# Nanobody against ribosomal protein uL22: an edit-by-edit walkthrough

The target is large ribosomal subunit protein uL22 from *Corynebacterium diphtheriae*.

Target sequence: MSEAITSARATARFVRVSPMKARRVIDLVRGKSVEEALAILKYAPQAASEPVAKVVASAAANAENNFGLDRRSLVVSEAFADEGPTMRRFSPRAQGRAFQIRKRTSHITIVVESQKEGAK

Starting nanobody: QVQLVETGGGLVQAGGSLRLSCATSGFISRSYRMGWYRQAPGKERELVASIYSGGTTYYADSVKGRFTISRDNAKNTISLEMNSLKPDDTAVYYCNIRQTGYRGPDNWGQGTQVTVSS

Everything below, structures and outcomes alike, is computed by a model, and none of it has been tested at the bench.

## S50N

The starting nanobody is the first baseline. Numbering simply runs along each chain. S50 sits in CDR2, where its side chain hydrogen-bonds to the target's Q115. This edit swaps it for asparagine, which is also polar but larger.

The S50N mutation is predicted to compromise affinity for the target, and by a large margin. The baseline stays as it was.

N50 has only slight contact with Q115, and the whole binder shifts. Y52 no longer packs against Q115, and the binder's R103 loses its salt bridge with the target's E78. A likely reason is size: the bulkier side chain may not fit where serine did.

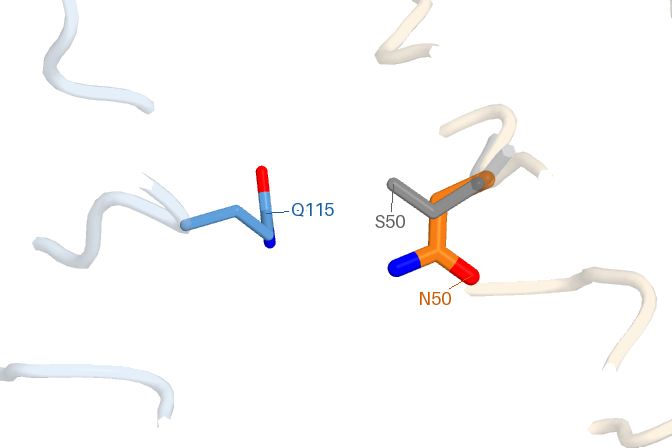
Close-up of S50N with the target's Q115; the old side chain is gray, the new one orange and the target's residues blue. Only one of the repeated predictions is pictured each time, with dashes for its possible hydrogen bonds; only those that persist from model to model count as bonds in the text.

## S53R

S53, also in CDR2, makes only light contact with the target's R30 and G31. The edit puts a long, positively charged arginine there.

Affinity of the binder for the target following S53R, with the baseline as reference, is predicted to decrease sharply. The baseline is unchanged.

The model doesn't settle on a trustworthy placement for this variant, so there are no new contacts to interpret. The chemistry offers a plausible reason: arginine brings a positive charge toward the target's own R30, and like charges repel.

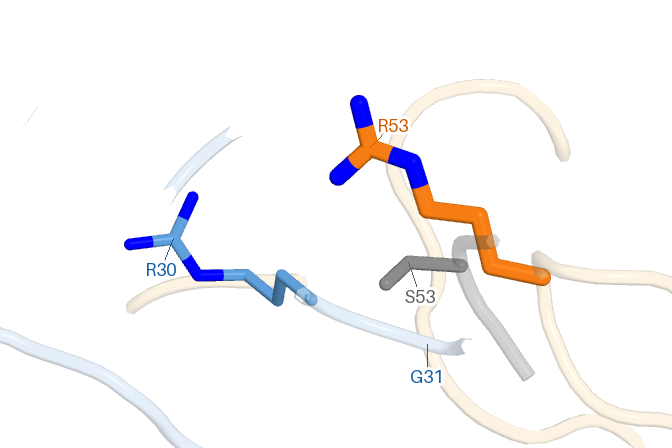
Close-up of S53R with the target's R30 and G31.

## Y32I, M34L and Q99K

Three edits arrive together. In CDR1, Y32 packs against the target's S77 and E78, and it becomes isoleucine. M34 (CDR1) and Q99 (CDR3) have no steady contact with the target; they become leucine and lysine.

Predicted binding affinity following Y32I, M34L and Q99K turns out higher. All three edits are carried forward into a new baseline.

I32 still packs on S77 but leaves E78, while L34 and K99 remain without steady contacts. Elsewhere, the backbone of G54 now hydrogen-bonds to the backbone of the target's G31. The binder's R98 forms a salt bridge with E113, while R33 gives up its own salt bridge there. T56 loses its hydrogen bond to the backbone of G31 but keeps the one to S33. The new G54 bond may help, but nothing here separates the three edits, so none can take the credit.

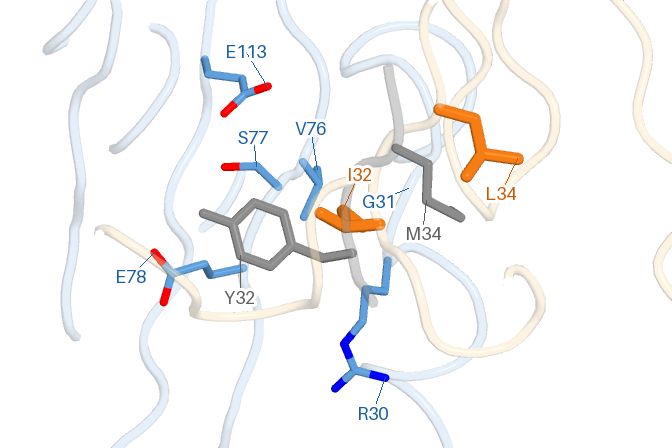
Close-up of Y32I and M34L with the target's R30, G31, V76, S77, E78 and E113.

## R30S, I32Q and D106S

The binder's R30 (CDR1) has no steady contact with the target. I32 packs on S77. D106, in CDR3, uses its side chain to hydrogen-bond to the backbone of the target's K120. The edits make these serine, glutamine and serine.

Against the baseline, the R30S, I32Q and D106S variant loses heavily on predicted affinity. None of the three is kept.

No reliable placement comes out, so the new contacts can't be read. One candidate reason is that glutamine puts a polar group where isoleucine was making a greasy contact, though the other two edits could be involved.

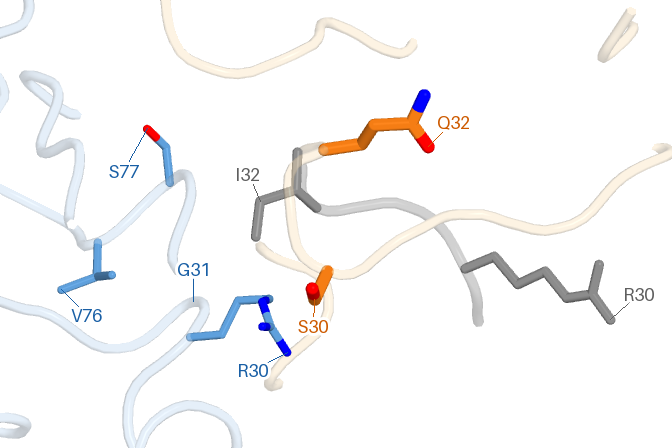
Close-up of I32Q and R30S, with the variant laid onto the earlier design's pose, and the target's R30, G31, V76 and S77.

## I32L, G54S and T56L

I32 packs on S77, and the backbone of G54 bonds to the backbone of G31. T56 packs on V75 and hydrogen-bonds through its side chain to the backbone of S33. The edits are leucine, serine and leucine.

The I32L, G54S and T56L mutations are predicted to compromise affinity for the target, again by a lot. The baseline stands.

The modelled position is too uncertain to give contacts. Leucine at 56 can't make a side-chain hydrogen bond, so losing the link to S33 may contribute, but the trio can't be untangled.

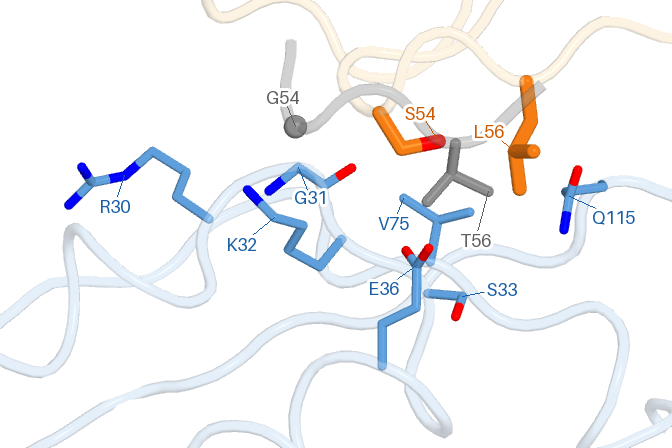
Close-up of T56L and G54S with the target's R30, G31, K32, S33, E36, V75 and Q115.

## R103Q

R103 is in CDR3. It forms a salt bridge with the target's E78, although it also sits near the like-charged R9. The edit to glutamine removes the positive charge.

Affinity of the binder for the target following R103Q, with the baseline as reference, is predicted to decrease by a wide margin. R103 stays.

Q103 has no steady contact, and the binder shifts. R33 regains a salt bridge with E113 while R98 loses its own. Because this edit stands alone, the inference is cleaner: neutral glutamine can't replace the charge pairing with E78, and that seems to matter more than relief from R9.

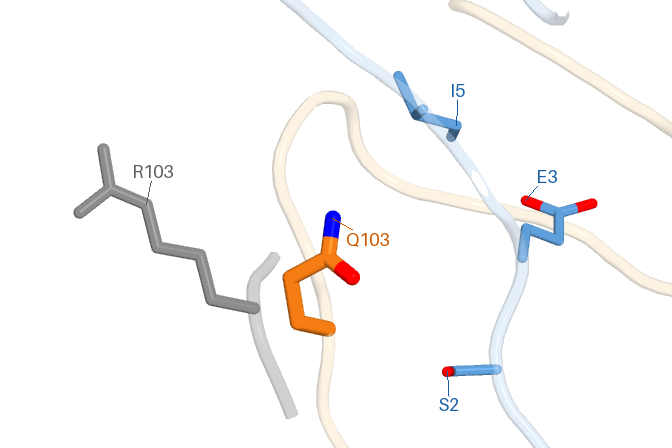
Close-up of R103Q, with the old binder laid onto the new pose, and the target's S2, E3 and I5.

## Y52K, T56L and D106Q

Y52 is a CDR2 hub: it packs on the target's G31, V75, E113 and Q115, and hydrogen-bonds to E113. T56 bonds to the backbone of S33 and packs on V75, and D106 bonds to the backbone of K120. They become lysine, leucine and glutamine.

Predicted binding affinity following Y52K, T56L and D106Q turns out much lower. The baseline doesn't move.

The model gives no dependable arrangement. Lysine has no aromatic ring to cover the surface Y52 was covering, which is a reasonable suspect but not an isolated one.

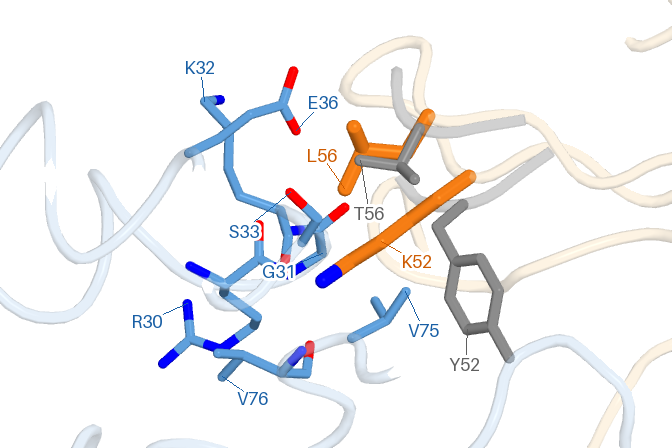
Close-up of Y52K and T56L, with the variant laid onto the earlier design's pose, and the target's R30, G31, K32, S33, E36, V75 and V76.

## S53T

Back to S53, lightly touching the target's R30 and G31. Threonine keeps the hydroxyl and adds just one methyl group.

Against the baseline, the S53T variant loses on predicted affinity, and the gap is large. Serine stays.

T53 touches the same two residues just as lightly, but the binder shifts. It even gains contacts: R33 with E113 through a salt bridge, L47 packing on Q115, and S50 hydrogen-bonding to Q115. The contacts don't explain the drop.

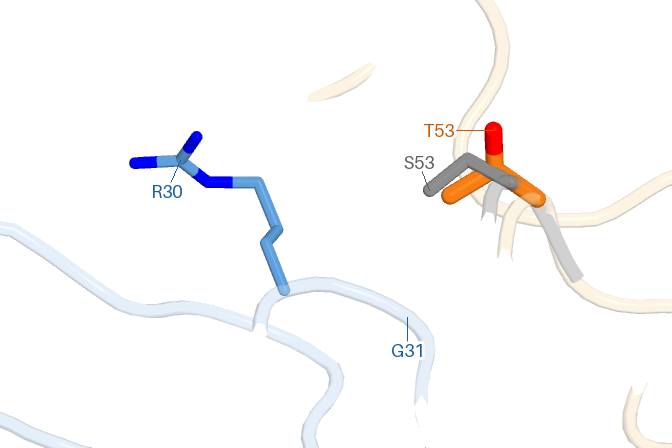
Close-up of S53T with the target's R30 and G31.

## I32A, Y52W and Y102S

I32 packs on S77. Y52 packs on G31, V75, E113 and Q115, and hydrogen-bonds to E113. Y102, in CDR3, has no steady target contact. The edits are alanine, tryptophan and serine.

The I32A, Y52W and Y102S mutations are predicted to compromise affinity for the target severely. None is adopted.

Again there is no placement solid enough to read. Alanine offers less greasy surface than isoleucine, and that may be part of it. Tryptophan keeps an aromatic group at 52, yet that doesn't rescue the combination.

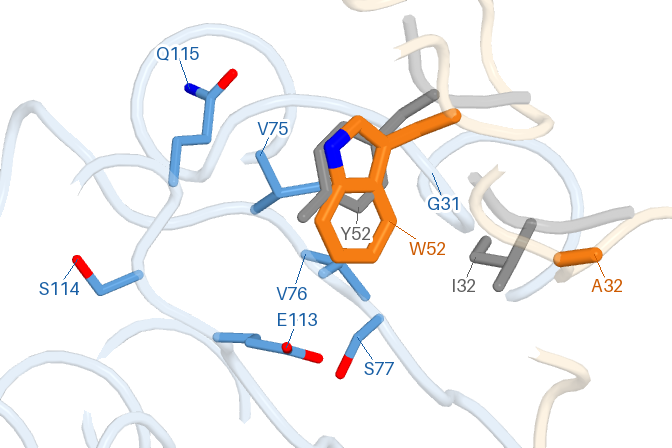
Close-up of Y52W and I32A with the target's G31, V75, V76, S77, E113, S114 and Q115.

## D106S

Now D106S on its own. The aspartate's side chain hydrogen-bonds to the backbone of K120, near the end of the target chain. Serine is smaller and uncharged.

Affinity of the binder for the target following D106S, with the baseline as reference, is predicted to increase. S106 joins I32, L34 and K99 in the new baseline.

S106 itself only grazes A119 and K120. The gains are in the framework: Y37 hydrogen-bonds through its side chain to the backbone of A119, and L47 packs on G118. The smaller residue may let the target's tail settle against the framework, though that is an inference.

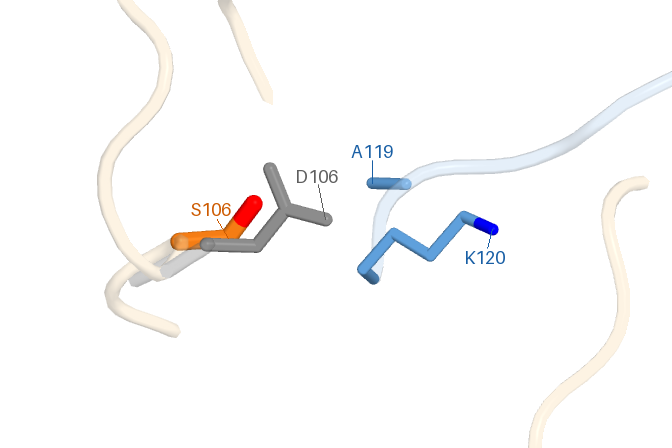
Close-up of D106S with the target's A119 and K120.

## Y52T, S53D and G54E

Three neighbours in CDR2 change at once. Y52 has its broad packing and its bond to E113, S53 has light contact with R30 and G31, and G54 has the backbone bond to G31. They become threonine, aspartate and glutamate.

Predicted binding affinity following Y52T, S53D and G54E turns out far lower. The baseline holds.

The variant has no well-defined placement. Small threonine can't cover what tyrosine covered, a likely contributor. An acidic residue near the target's R30 might look attractive on charge, but it doesn't save this trio.

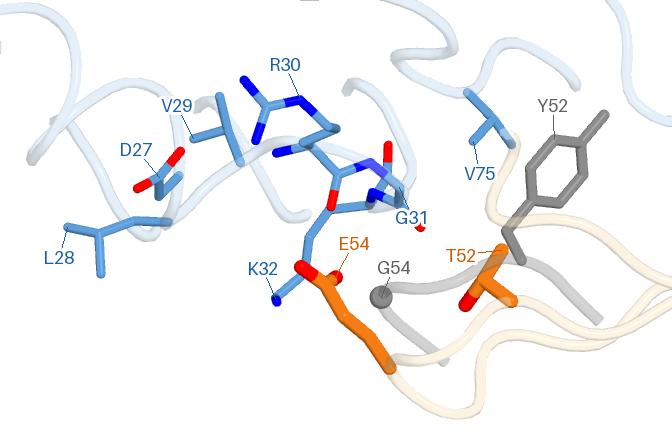
Close-up of Y52T and G54E, with the variant laid onto the earlier design's pose, and the target's D27, L28, V29, R30, G31, K32 and V75.

## S50E, T56D and Y58V

In the current baseline S50 only brushes Q115. T56 hydrogen-bonds to the backbone of S33, and Y58 packs on Q115 and K116. The edits are glutamate, aspartate and valine.

Against the baseline, the S50E, T56D and Y58V variant loses badly on predicted affinity. All three are dropped.

There is no confident interface to inspect. Valine has less surface than tyrosine to lay against Q115 and K116, which may hurt, but the edits can't be separated.

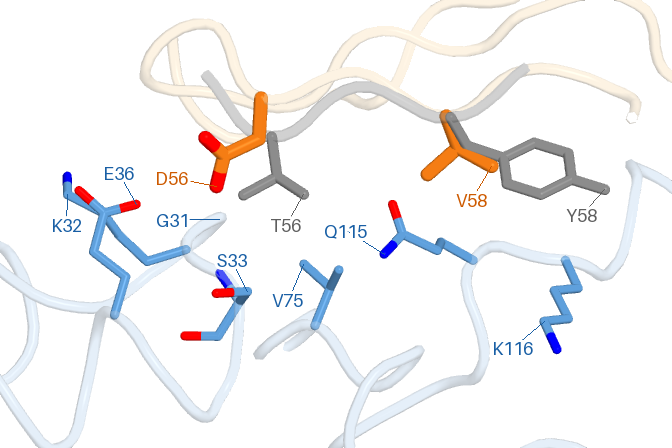
Close-up of T56D and Y58V, with the variant laid onto the earlier design's pose, and the target's G31, K32, S33, E36, V75, Q115 and K116.

## I32H, R98N and S106W

I32 packs on S77, R98 holds a salt bridge with the target's E113, and S106 grazes A119 and K120. They become histidine, asparagine and tryptophan.

The I32H, R98N and S106W mutations are predicted to compromise affinity for the target by a large margin. The baseline is kept.

The model can't place this one firmly either. Asparagine is neutral, so it can't form the salt bridge with E113; that is one plausible cause among three edits.

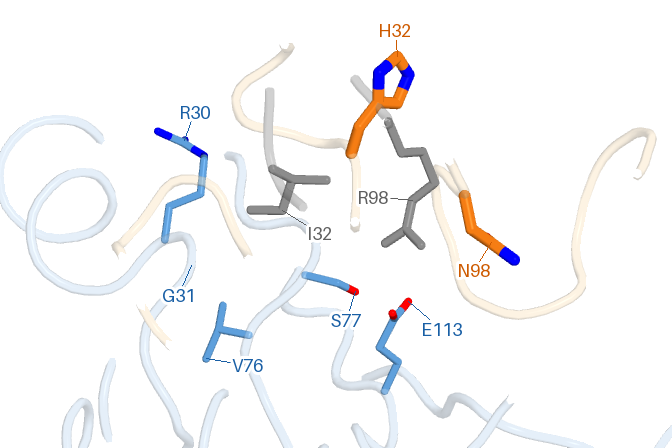
Close-up of I32H and R98N with the target's R30, G31, V76, S77 and E113.

## Y58R

Y58 packs on Q115 and K116. Here it alone becomes arginine.

Affinity of the binder for the target following Y58R, with the baseline as reference, is predicted to decrease steeply. Tyrosine stays.

No trustworthy contacts emerge, but the edit is isolated. It trades an aromatic ring for a positive charge beside the target's K116, so repulsion is a likely factor.

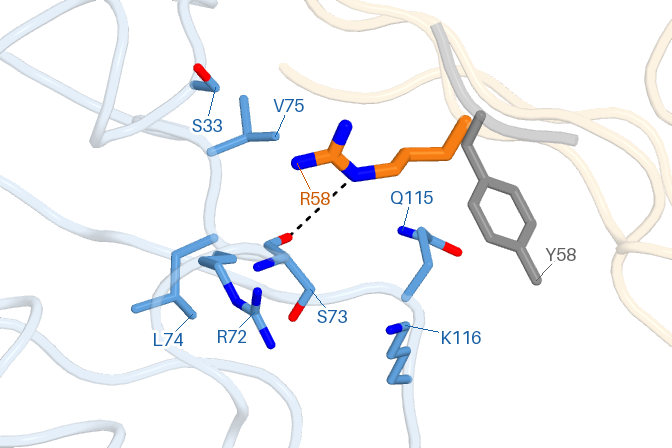
Close-up of Y58R with the target's S33, R72, S73, L74, V75, Q115 and K116.

## Y52F, T56N and Y58F

This set is gentler on paper. Y52 and Y58 keep their rings but lose their hydroxyls, and T56, bonded to the backbone of S33, becomes asparagine. Y52 also starts with its hydrogen bond to E113.

Predicted binding affinity following Y52F, T56N and Y58F turns out much lower. Nothing carries over.

The placement is unreliable once more. Phenylalanine can't make the side-chain hydrogen bond to E113, which may matter, but T56N and Y58F came along with it.

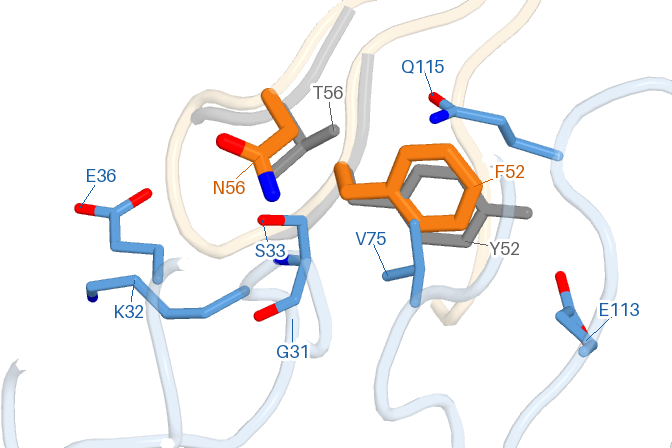
Close-up of Y52F and T56N, with the variant laid onto the earlier design's pose, and the target's G31, K32, S33, E36, V75, E113 and Q115.

## T56W

T56 changes alone, from a small side chain bonded to the backbone of S33 to a large aromatic one.

Against the baseline, the T56W variant loses on predicted affinity, and heavily. Threonine stays.

The modelled complex is too uncertain for a contact readout. Tryptophan's bulk is the probable problem at a spot that threonine fills neatly.

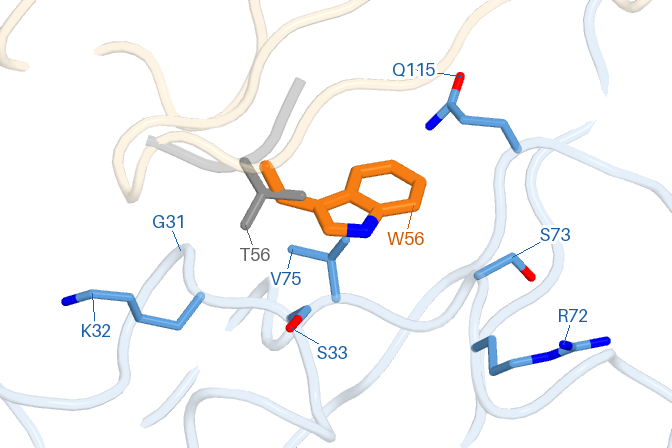
Close-up of T56W with the target's G31, K32, S33, R72, S73, V75 and Q115.

## The final design

The best design overall is the D106S baseline. It carries Y32I, M34L, Q99K and D106S, and its predicted affinity is far better than the starting nanobody's.

Final sequence: QVQLVETGGGLVQAGGSLRLSCATSGFISRSIRLGWYRQAPGKERELVASIYSGGTTYYADSVKGRFTISRDNAKNTISLEMNSLKPDDTAVYYCNIRKTGYRGPSNWGQGTQVTVSS

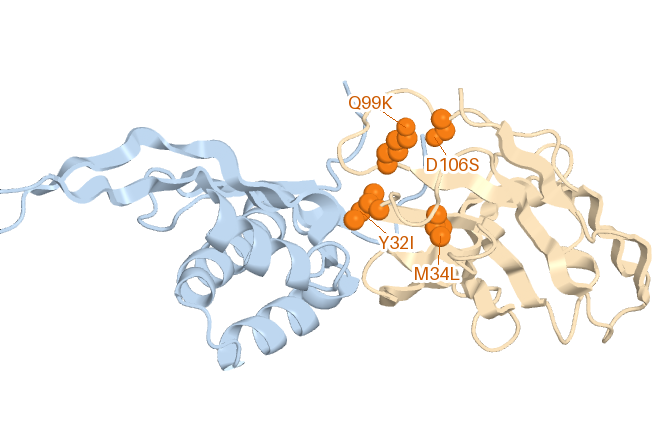
The whole final complex, with the target pale blue, the binder pale orange, and the side chains that differ from the start as orange spheres.

## What this target wants from a binder

The predictions favor a CDR2 that stays close to what it already is. Y52 is the hub over G31, V75, E113 and Q115. Lysine, tryptophan, threonine and phenylalanine all fail there, though always alongside other edits, so keeping tyrosine is the safe reading. Y58 covers Q115 and K116; arginine fails alone, and valine and phenylalanine fail in company. At 56, a small side chain that can bond to the backbone of S33 looks best: tryptophan fails alone, while leucine, aspartate and asparagine fail in groups. S50 and S53 seem to tolerate little, since even asparagine at 50 and threonine at 53 are costly alone. G54 is best left as glycine, with the caveat that it was only changed in combinations.

The target's acidic residues call for positive charge. R103 pairs with E78, and losing it alone is costly. R98 pairs with E113, with less certain evidence because R98N came with other edits.

At position 32, isoleucine against S77 belongs to the best design, but its own contribution is unproven. Glutamine, leucine, alanine and histidine all appear in losing combinations, so being greasy may not be enough.

Near the target's tail, the predictions favor a small serine at 106, leaving Y37 and L47 to meet G118 and A119. What to avoid, then, is bulk at 50 and 56, added positive charge near the target's R30 and K116, and the loss of R103.